User: What is the target, and where is its binding site?

Reply: It is a Fic family protein from Pseudomonadaceae, possibly a single domain. The site is mostly helical, with adjoining loops. All structures and binding effects here are inferred by computation, not measured.

User: Here are the sequences, numbered sequentially rather than by an antibody scheme.

Target: MRRMTGEHATPELMAFTGRSNRSKFREQVLAPLLALGLVETTIPDKPTSSKQRYRLTAAGRALQAEQGAAQD

Starting nanobody: QLQLVESGGGLVQAGGSMRLSCAASGSIRGYVNGWHRQAPGKQRELVAAIANGRTYYDDSVKGRFTISRDNTKNTVYLQMNSLKVEDTAVYYCARTNLFNLYDQYWGQGTQVTVSS

Backbone model:
């Protein structure tokens, strides 16, 4: 199981999730993560740029750390 | 082991309302909680999610569905209003570490049937 660490481009994130349709991936995976404030873009003024990269926010990192501890 | 039990499904007329509940046997705090649905012949899709003091809704249900949770009762809710025939599906609750990127716990599902 992979965890988001650092910045990731859309093709990397799609590979993590086994998704091959970029538009569906944006709608069903990225949009929810962005809306929940768990992931953020690194090029915010170009939201659909093919060079856009994504990273966990502070809230996302906190949840990820909590989840690791709680699973045990 | 964590268990999730959905309840509240059934038959309802279009335009009606229904509230689904998902009781967890353990803590839901600090996780992403979501409701997914699977209509006949379709893939399971995320309908709503709640985490980080925020909510997410699929466009097809915005303004009609509301996700909420009660951390002290370890229960997640889905209030569904203005139901349409297209909302007919099995609804599953989930507790997930990171939004389908990692391990998820699923309930058994509850059938919602919306008749015209």
């Amino acid at each position: 199981m992979r965890r988001m660490t650092g910045e990731h481009a859309t093709p990397e994130l799609m590979a993590f999730t086994g998704r091959s349709n970029r538009s569906k991936f944006r709608e069903q995976v990225l949009a929810p993560l962005l809306a929940l404030g768990l992931v953020e873009t690194t090029i915010p003024d170009k939201p659909t740029s093919s060079k856009q990269r994504y990273r966990l926010t502070a809230a996302g990192r906190a949840l990820q750390a909590e989840q690791g501890a709680a699973q045990d | 082991q964590l268990q999730l039990v959905e309840s509240g499904g059934g038959l309802v007329q279009a335009g009606g309302s229904m509230r689904l509940s998902c009781a967890a046997s353990g803590s839901i705090r600090g996780y992403v909680n979501g409701w997914h649905r699977q209509a006949p012949g379709k893939q399971r899709e995320l309908v709503a999610a709640i985490a980080n003091g925020r909510t997410y809704y699929d466009d097809s249900v915005k303004g009609r569905f509301t996700i909420s949770r009660d951390n002290t009762k370890n229960t997640v809710y889905l209030q569904m209003n203005s139901l349409k025939v297209e909302d007919t599906a099995v609804y599953y609750c989930a507790r997930t570490n990171l939004f389908n990127l990692y391990d998820q716990y699923w309930g058994q599902g509850t059938q919602v049937t919306v008749s015209s």

Each step alters the parent, the best binder so far. What do Y31H and V32W do in CDR1?

Reply: The ranking is about the same, so the parent stays. Binder Trp32 reaches target Pro32, Leu33 and Leu36, where valine made little contact, but His31 loosens the tyrosine's contact with target Gln67. Gain and loss may cancel.

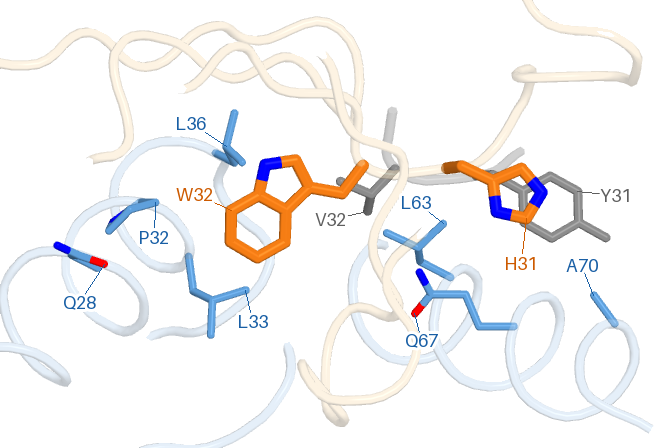
V32W and Y31H near target Pro32, Leu33, Leu36 and Gln67, with old side chains gray, new ones orange and target residues blue. Each close-up shows one of several predicted models, with close polar atoms joined by dashes; the description keeps to bonds found in a majority of the models.

User: What about N52L in CDR2 and N97K in CDR3?

Reply: They rank level with the parent and are dropped. Binder Leu52 trades a hydrogen bond to target Leu36's backbone for nonpolar contact with Ala59 and Leu63. The longer Lys97 still meets target Gln67, while reaching Met1 and hydrogen-bonding to Gln71.

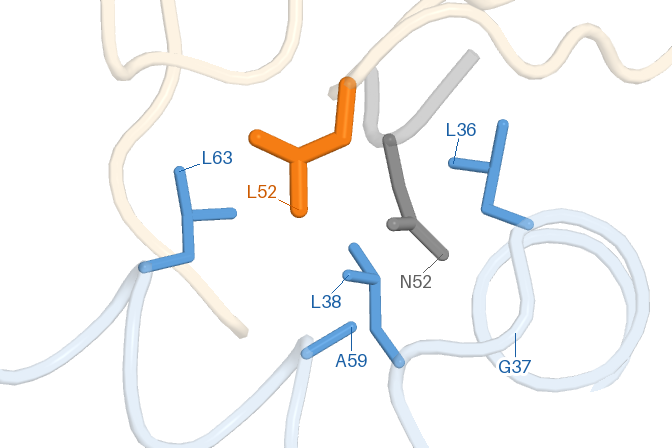
N52L beside target Leu36, Leu38, Ala59 and Leu63.

User: And Y31V with Y102H?

Reply: Little changes, and the parent stands. Binder Val31 only grazes target Gln67, where tyrosine rested, and CDR3 position 102 finds no stable partner with either side chain.

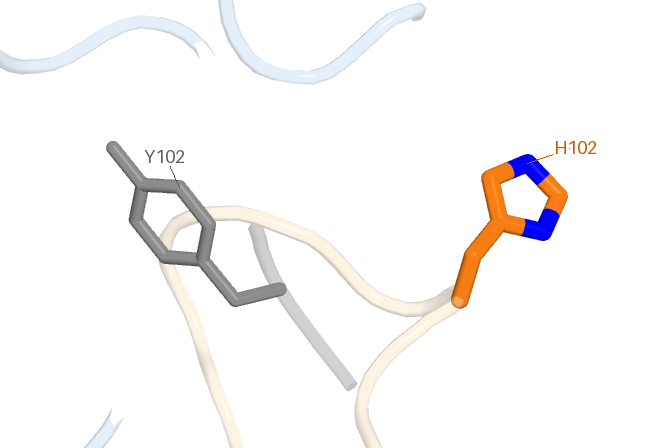
Y102H, with the old binder overlaid on the new pose and no target residue close enough to draw.

User: How do A51M and N97H fare?

Reply: They rank worse. In the parent, Ala51 lies against target Leu36 and Asn97 against target Gln67. The variant cannot be placed reliably, so contacts cannot explain the decline.

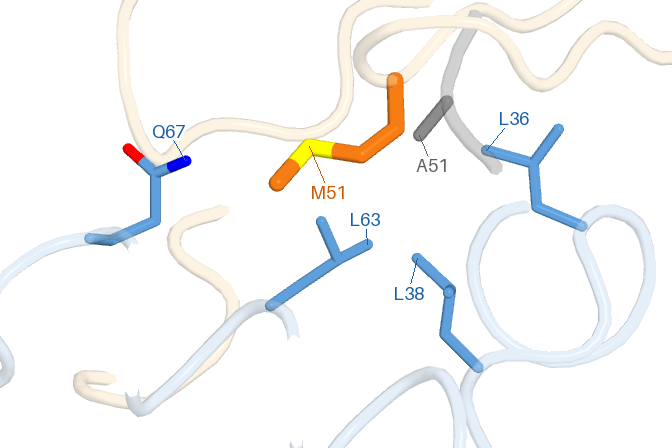
A51M near target Leu36, Leu38, Leu63 and Gln67.

User: What follows from F99S and Y102W?

Reply: A near tie, so neither is kept. Binder position 99 swaps hydrophobic contact with target Leu33 for hydrogen bonds to Gln67, and Trp102 finds target Thr17. The binder shifts, costing its Asn52 the bond to target Leu36.

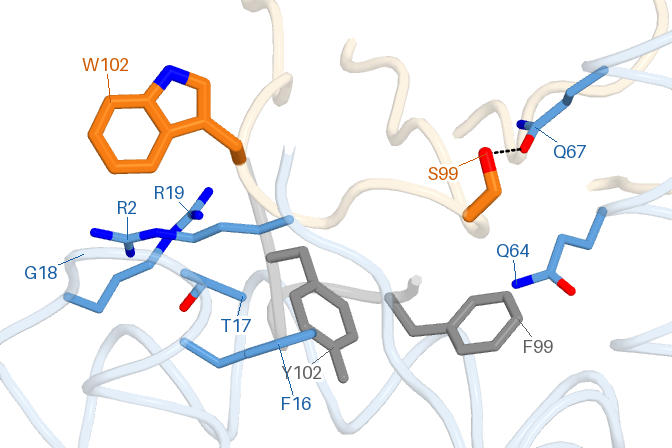
Y102W and F99S near target Thr17, Gln64 and Gln67, with the old binder overlaid on the new pose.

User: And N52S with Y102V?

Reply: The pair is expected to be neutral, leaving the parent in place. Binder position 52 loses its bond to target Leu36's backbone, but binder Arg54 supplies one as the pose moves. Val102 gains contact with target Thr17.

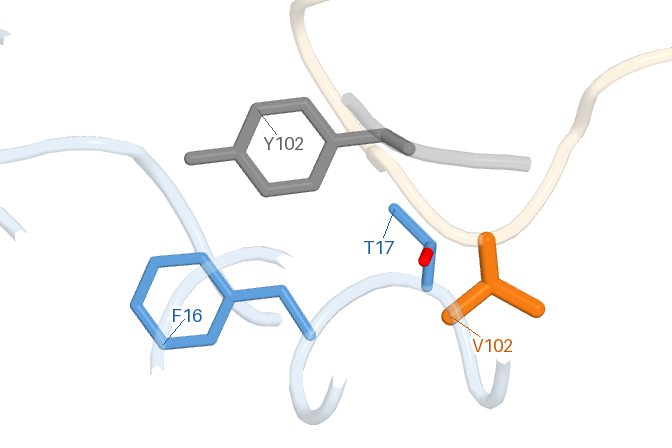
Y102V near target Phe16 and Thr17, with the old binder overlaid on the new pose.

User: What about N52G with N97S?

Reply: This ranks better and becomes the parent. Binder Ser97 hydrogen-bonds to target Gln67, which asparagine simply leaned against. With Gly52, the bond to target Leu36 again passes to binder Arg54, and in the shifted pose binder Leu98's backbone bonds to target Gln64. Smaller side chains may let the loops settle differently, though neither substitution is tested alone.

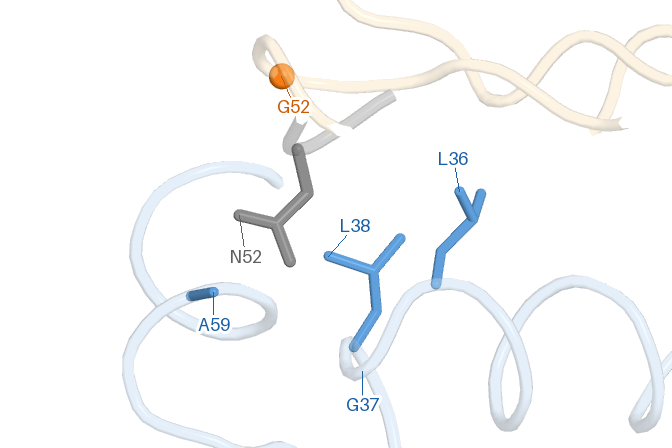
N52G beside target Leu36, Gly37, Leu38 and Ala59.

User: What do L98T and F99Q do in CDR3?

Reply: They are expected to hurt. The parent's Leu98 nestles among target Leu33, Leu38, Leu56, Gly60, Leu63 and Gln64; threonine keeps just Leu56 and a backbone bond to Gln64. Binder Gln99 hydrogen-bonds to target Gln67 but lacks phenylalanine's reach to Met1, Arg3 and Gly68. An underfilled hydrophobic pocket is a plausible cause.

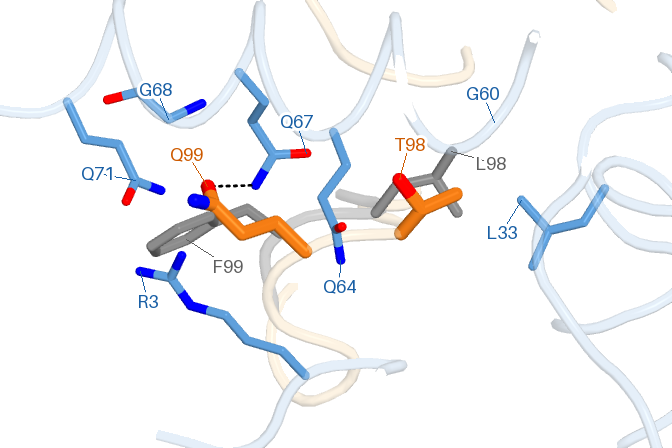
L98T and F99Q among target Arg3, Leu33, Gly60, Gln64 and Gln67.

User: And A51I with L101M?

Reply: That design ranks far worse. Binder Met101 loses leucine's backbone pairing with target Arg2 and its contact with Phe16. Ile51 presses against target Leu38 and Leu63, which alanine only skimmed, while binder Arg54 loses packing against target Leu36. Both steps enlarging position 51 fare poorly, suggesting limited room, but each includes another substitution.

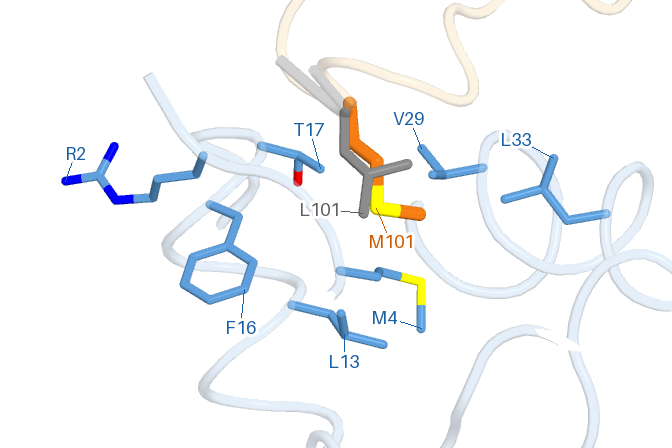
L101M near target Arg2, Met4, Phe16 and Thr17.

User: How about R54V and Y102S?

Reply: The ranking hardly moves, and the parent remains. Binder Val54 gives up arginine's bond to target Leu36. Ser102 replaces tyrosine's contacts around target Phe16 to Gly18 with a hydrogen bond to Arg2. Binder Leu46 gains a backbone bond to target Glu27, but why the losses cost so little is unclear.

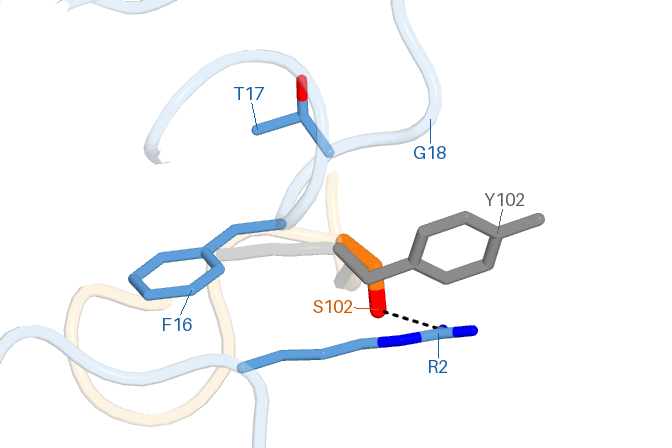
Y102S beside target Arg2, Phe16, Thr17 and Gly18.

User: What of S97N with Y102R?

Reply: They make no appreciable difference and are set aside. Binder Asn97 bonds to target Gln67 as serine does, so that bond does not require serine. Arg102, like tyrosine, touches target Thr17 and bonds to Phe16's backbone.

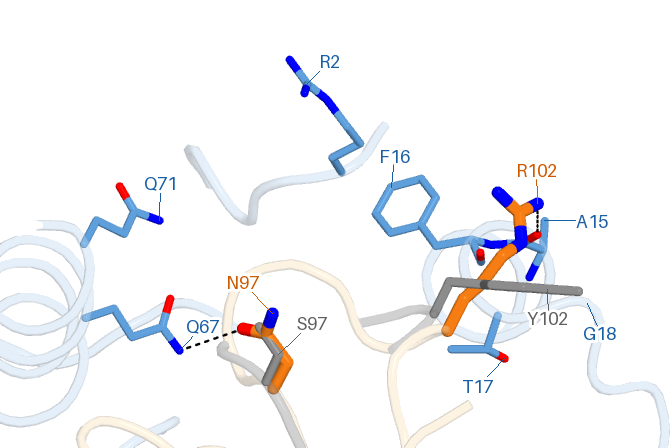
Y102R and S97N near target Phe16, Thr17 and Gln67.

User: And N100T with Q104N?

Reply: Together they rank worse. Binder Gln104 hydrogen-bonds to target Arg19 and Gln28's backbone; asparagine, one carbon shorter, holds neither here. Thr100 picks up target Met1 from a previously marginal position, apparently too little to compensate.

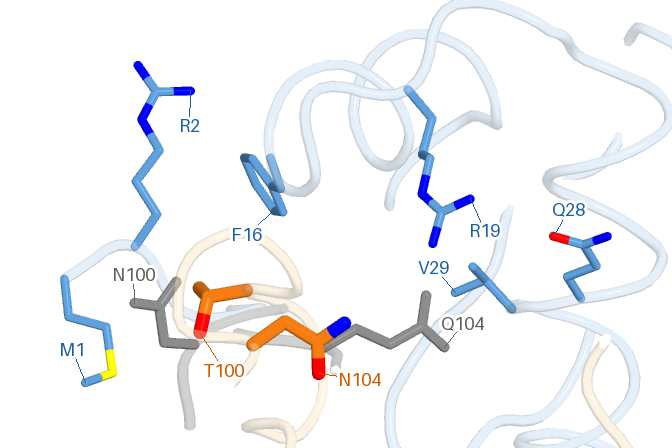
N100T and Q104N near target Met1, Arg2, Arg19 and Gln28.

User: What happens with G30S and L98E?

Reply: The pair is expected to hurt. Binder Ser30 adds a hydrogen bond to target Glu66, but Glu98 abandons the pocket leucine filled, and neighboring Phe99 loses its backbone bond to target Gln67. Burying a charge among leucines is probably too costly.

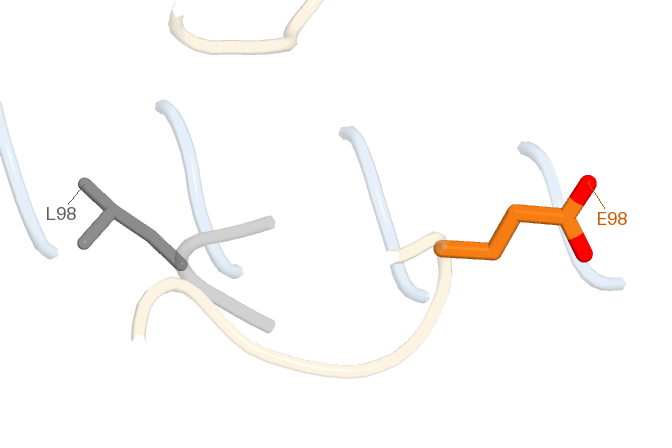
L98E, with the old binder overlaid on the new pose and no target residue close enough to draw.

User: And Y31H with T96H?

Reply: This step ranks worse. Both binder positions only brush the target before and after, so the effect may be indirect: binder Leu101 loses its backbone pairing with target Arg2, and Tyr102 leaves target Gly18.

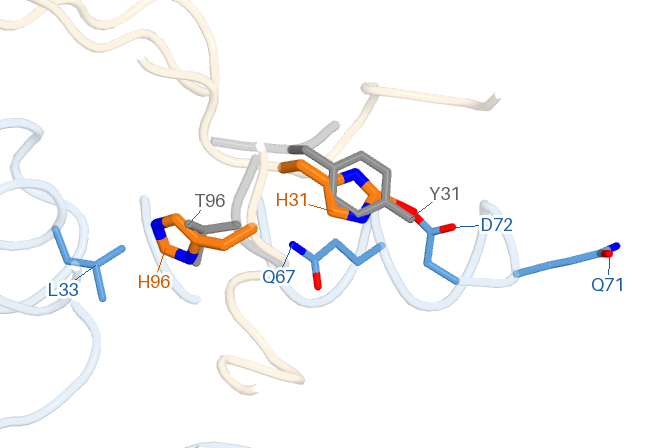
Y31H and T96H near target Leu33, Gln67 and Gln71.

User: How do I50T and S97T compare?

Reply: They rank worse than the parent. Binder position 50 stays peripheral, while Thr97 loses serine's hydrogen bond to target Gln67. Backbone bonds from binder Leu98 to target Gln64 and binder Phe99 to target Gln67 also go, so threonine's extra methyl may disturb the loop.

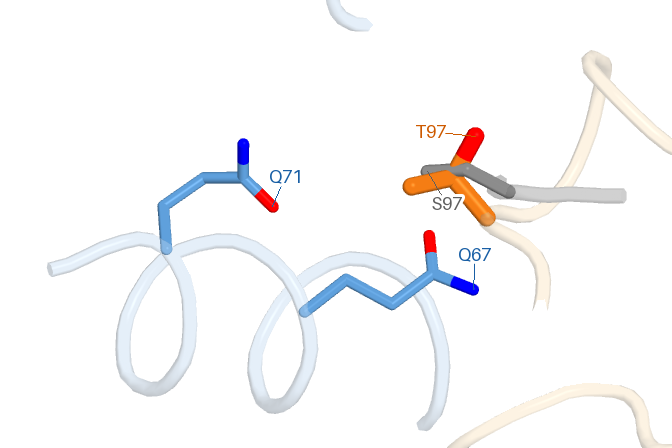
S97T beside target Gln67 and Gln71.

User: What about N100T with Y102E?

Reply: These are expected to hurt. Binder Thr100, like asparagine, scarcely meets the target. Glu102 retains target Thr17 but loses Arg2, Gly18 and the backbone pairing with Phe16. Serine lost those last two without penalty, so the cause may be glutamate's charge or N100T.

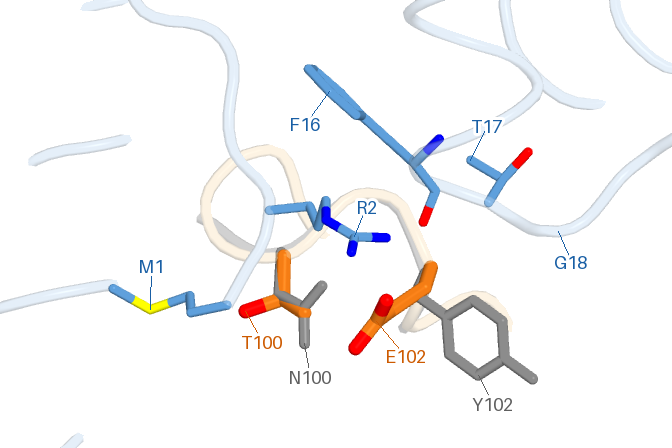
Y102E and N100T near target Arg2, Phe16, Thr17 and Gly18.

User: And G30A with T96L?

Reply: The design ranks far better and becomes the parent. Binder Ala30 keeps glycine's backbone bond to target Gln67 and adds packing against Glu66 and Gln67. Leu96 rests on target Pro32, whereas threonine hardly reached the target. Elsewhere, framework His36 meets target Gln28, and binder Phe99 gains a backbone bond to target Arg3. Extra nonpolar contact at separate spots may seat the binder more snugly.

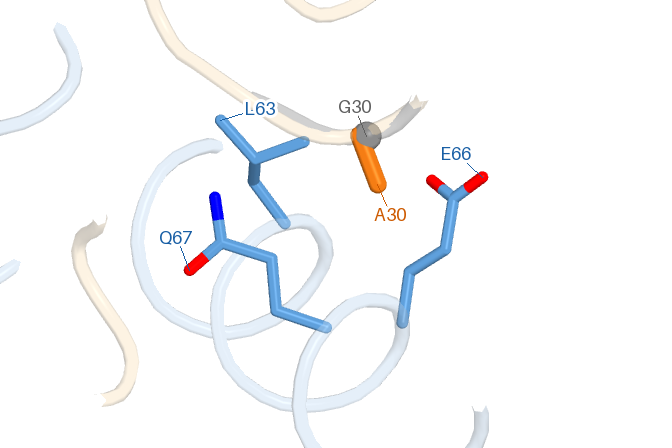
G30A beside target Leu63, Glu66 and Gln67.

User: What do A30G and Q104N do?

Reply: They rank far worse. Binder Gly30 keeps the backbone bond but loses alanine's packing, and binder Leu96 and His36 come away from target Pro32 and Gln28. Asn104 preserves glutamine's bonds to target Thr17 and Arg19. This suggests the alanine methyl matters, although Q104N also figures in an earlier decline.

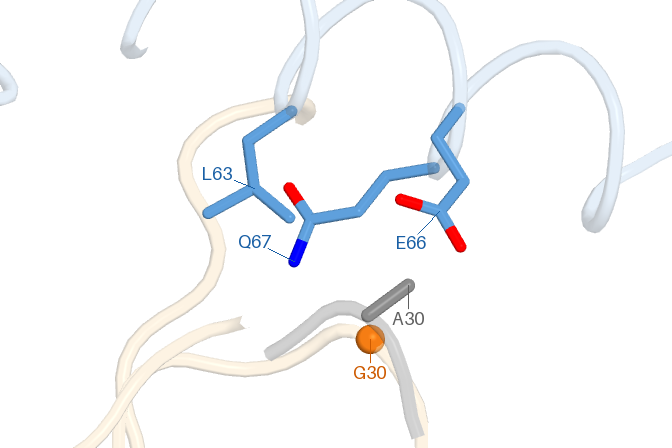
A30G beside target Leu63, Glu66 and Gln67.

User: Which design is best overall?

Reply: The one carrying G30A, N52G, T96L and N97S. It ranks far better than the start, with moderate confidence in its predicted interface.

Final nanobody: QLQLVESGGGLVQAGGSMRLSCAASGSIRAYVNGWHRQAPGKQRELVAAIAGGRTYYDDSVKGRFTISRDNTKNTVYLQMNSLKVEDTAVYYCARLSLFNLYDQYWGQGTQVTVSS

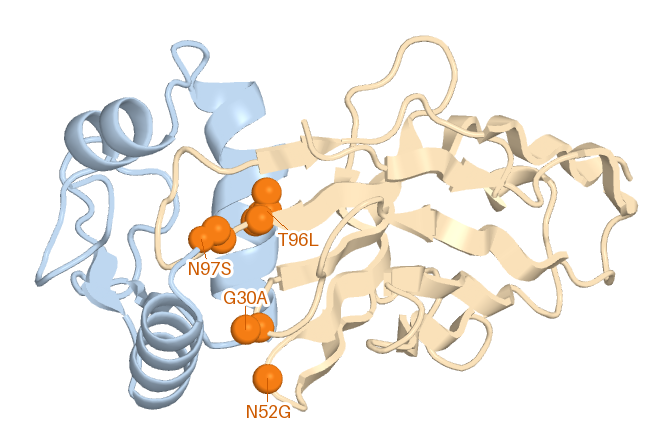
The final complex, with the target pale blue, the binder pale orange and side chains differing from the start as orange spheres.

User: What does this target want from a binder?

Reply: The predictions favor a hydrophobic CDR3 core surrounded by hydrogen bonds. Binder Leu98 fills the pocket lined by target Leu33, Leu38, Leu56 and Leu63, Phe99 spans target Arg3 and Gln67, and Leu96 covers target Pro32. Small residues, binder Ala30 and Ser97, bond to target Gln67. Binder Leu101 pairs with target Arg2's backbone, and Gln104 reaches target Thr17 and Arg19. In CDR2, the favored design keeps Ala51 and Gly52 small, while binder positions 54 and 102 tolerate some change.

Because substitutions come in pairs, individual blame is tentative. Still, the predictions argue against polar or charged residues at binder position 98, bulk at 51, histidine at 96, threonine at 97 or 100, methionine at 101, glutamate at 102, and shortening Ala30 or Gln104.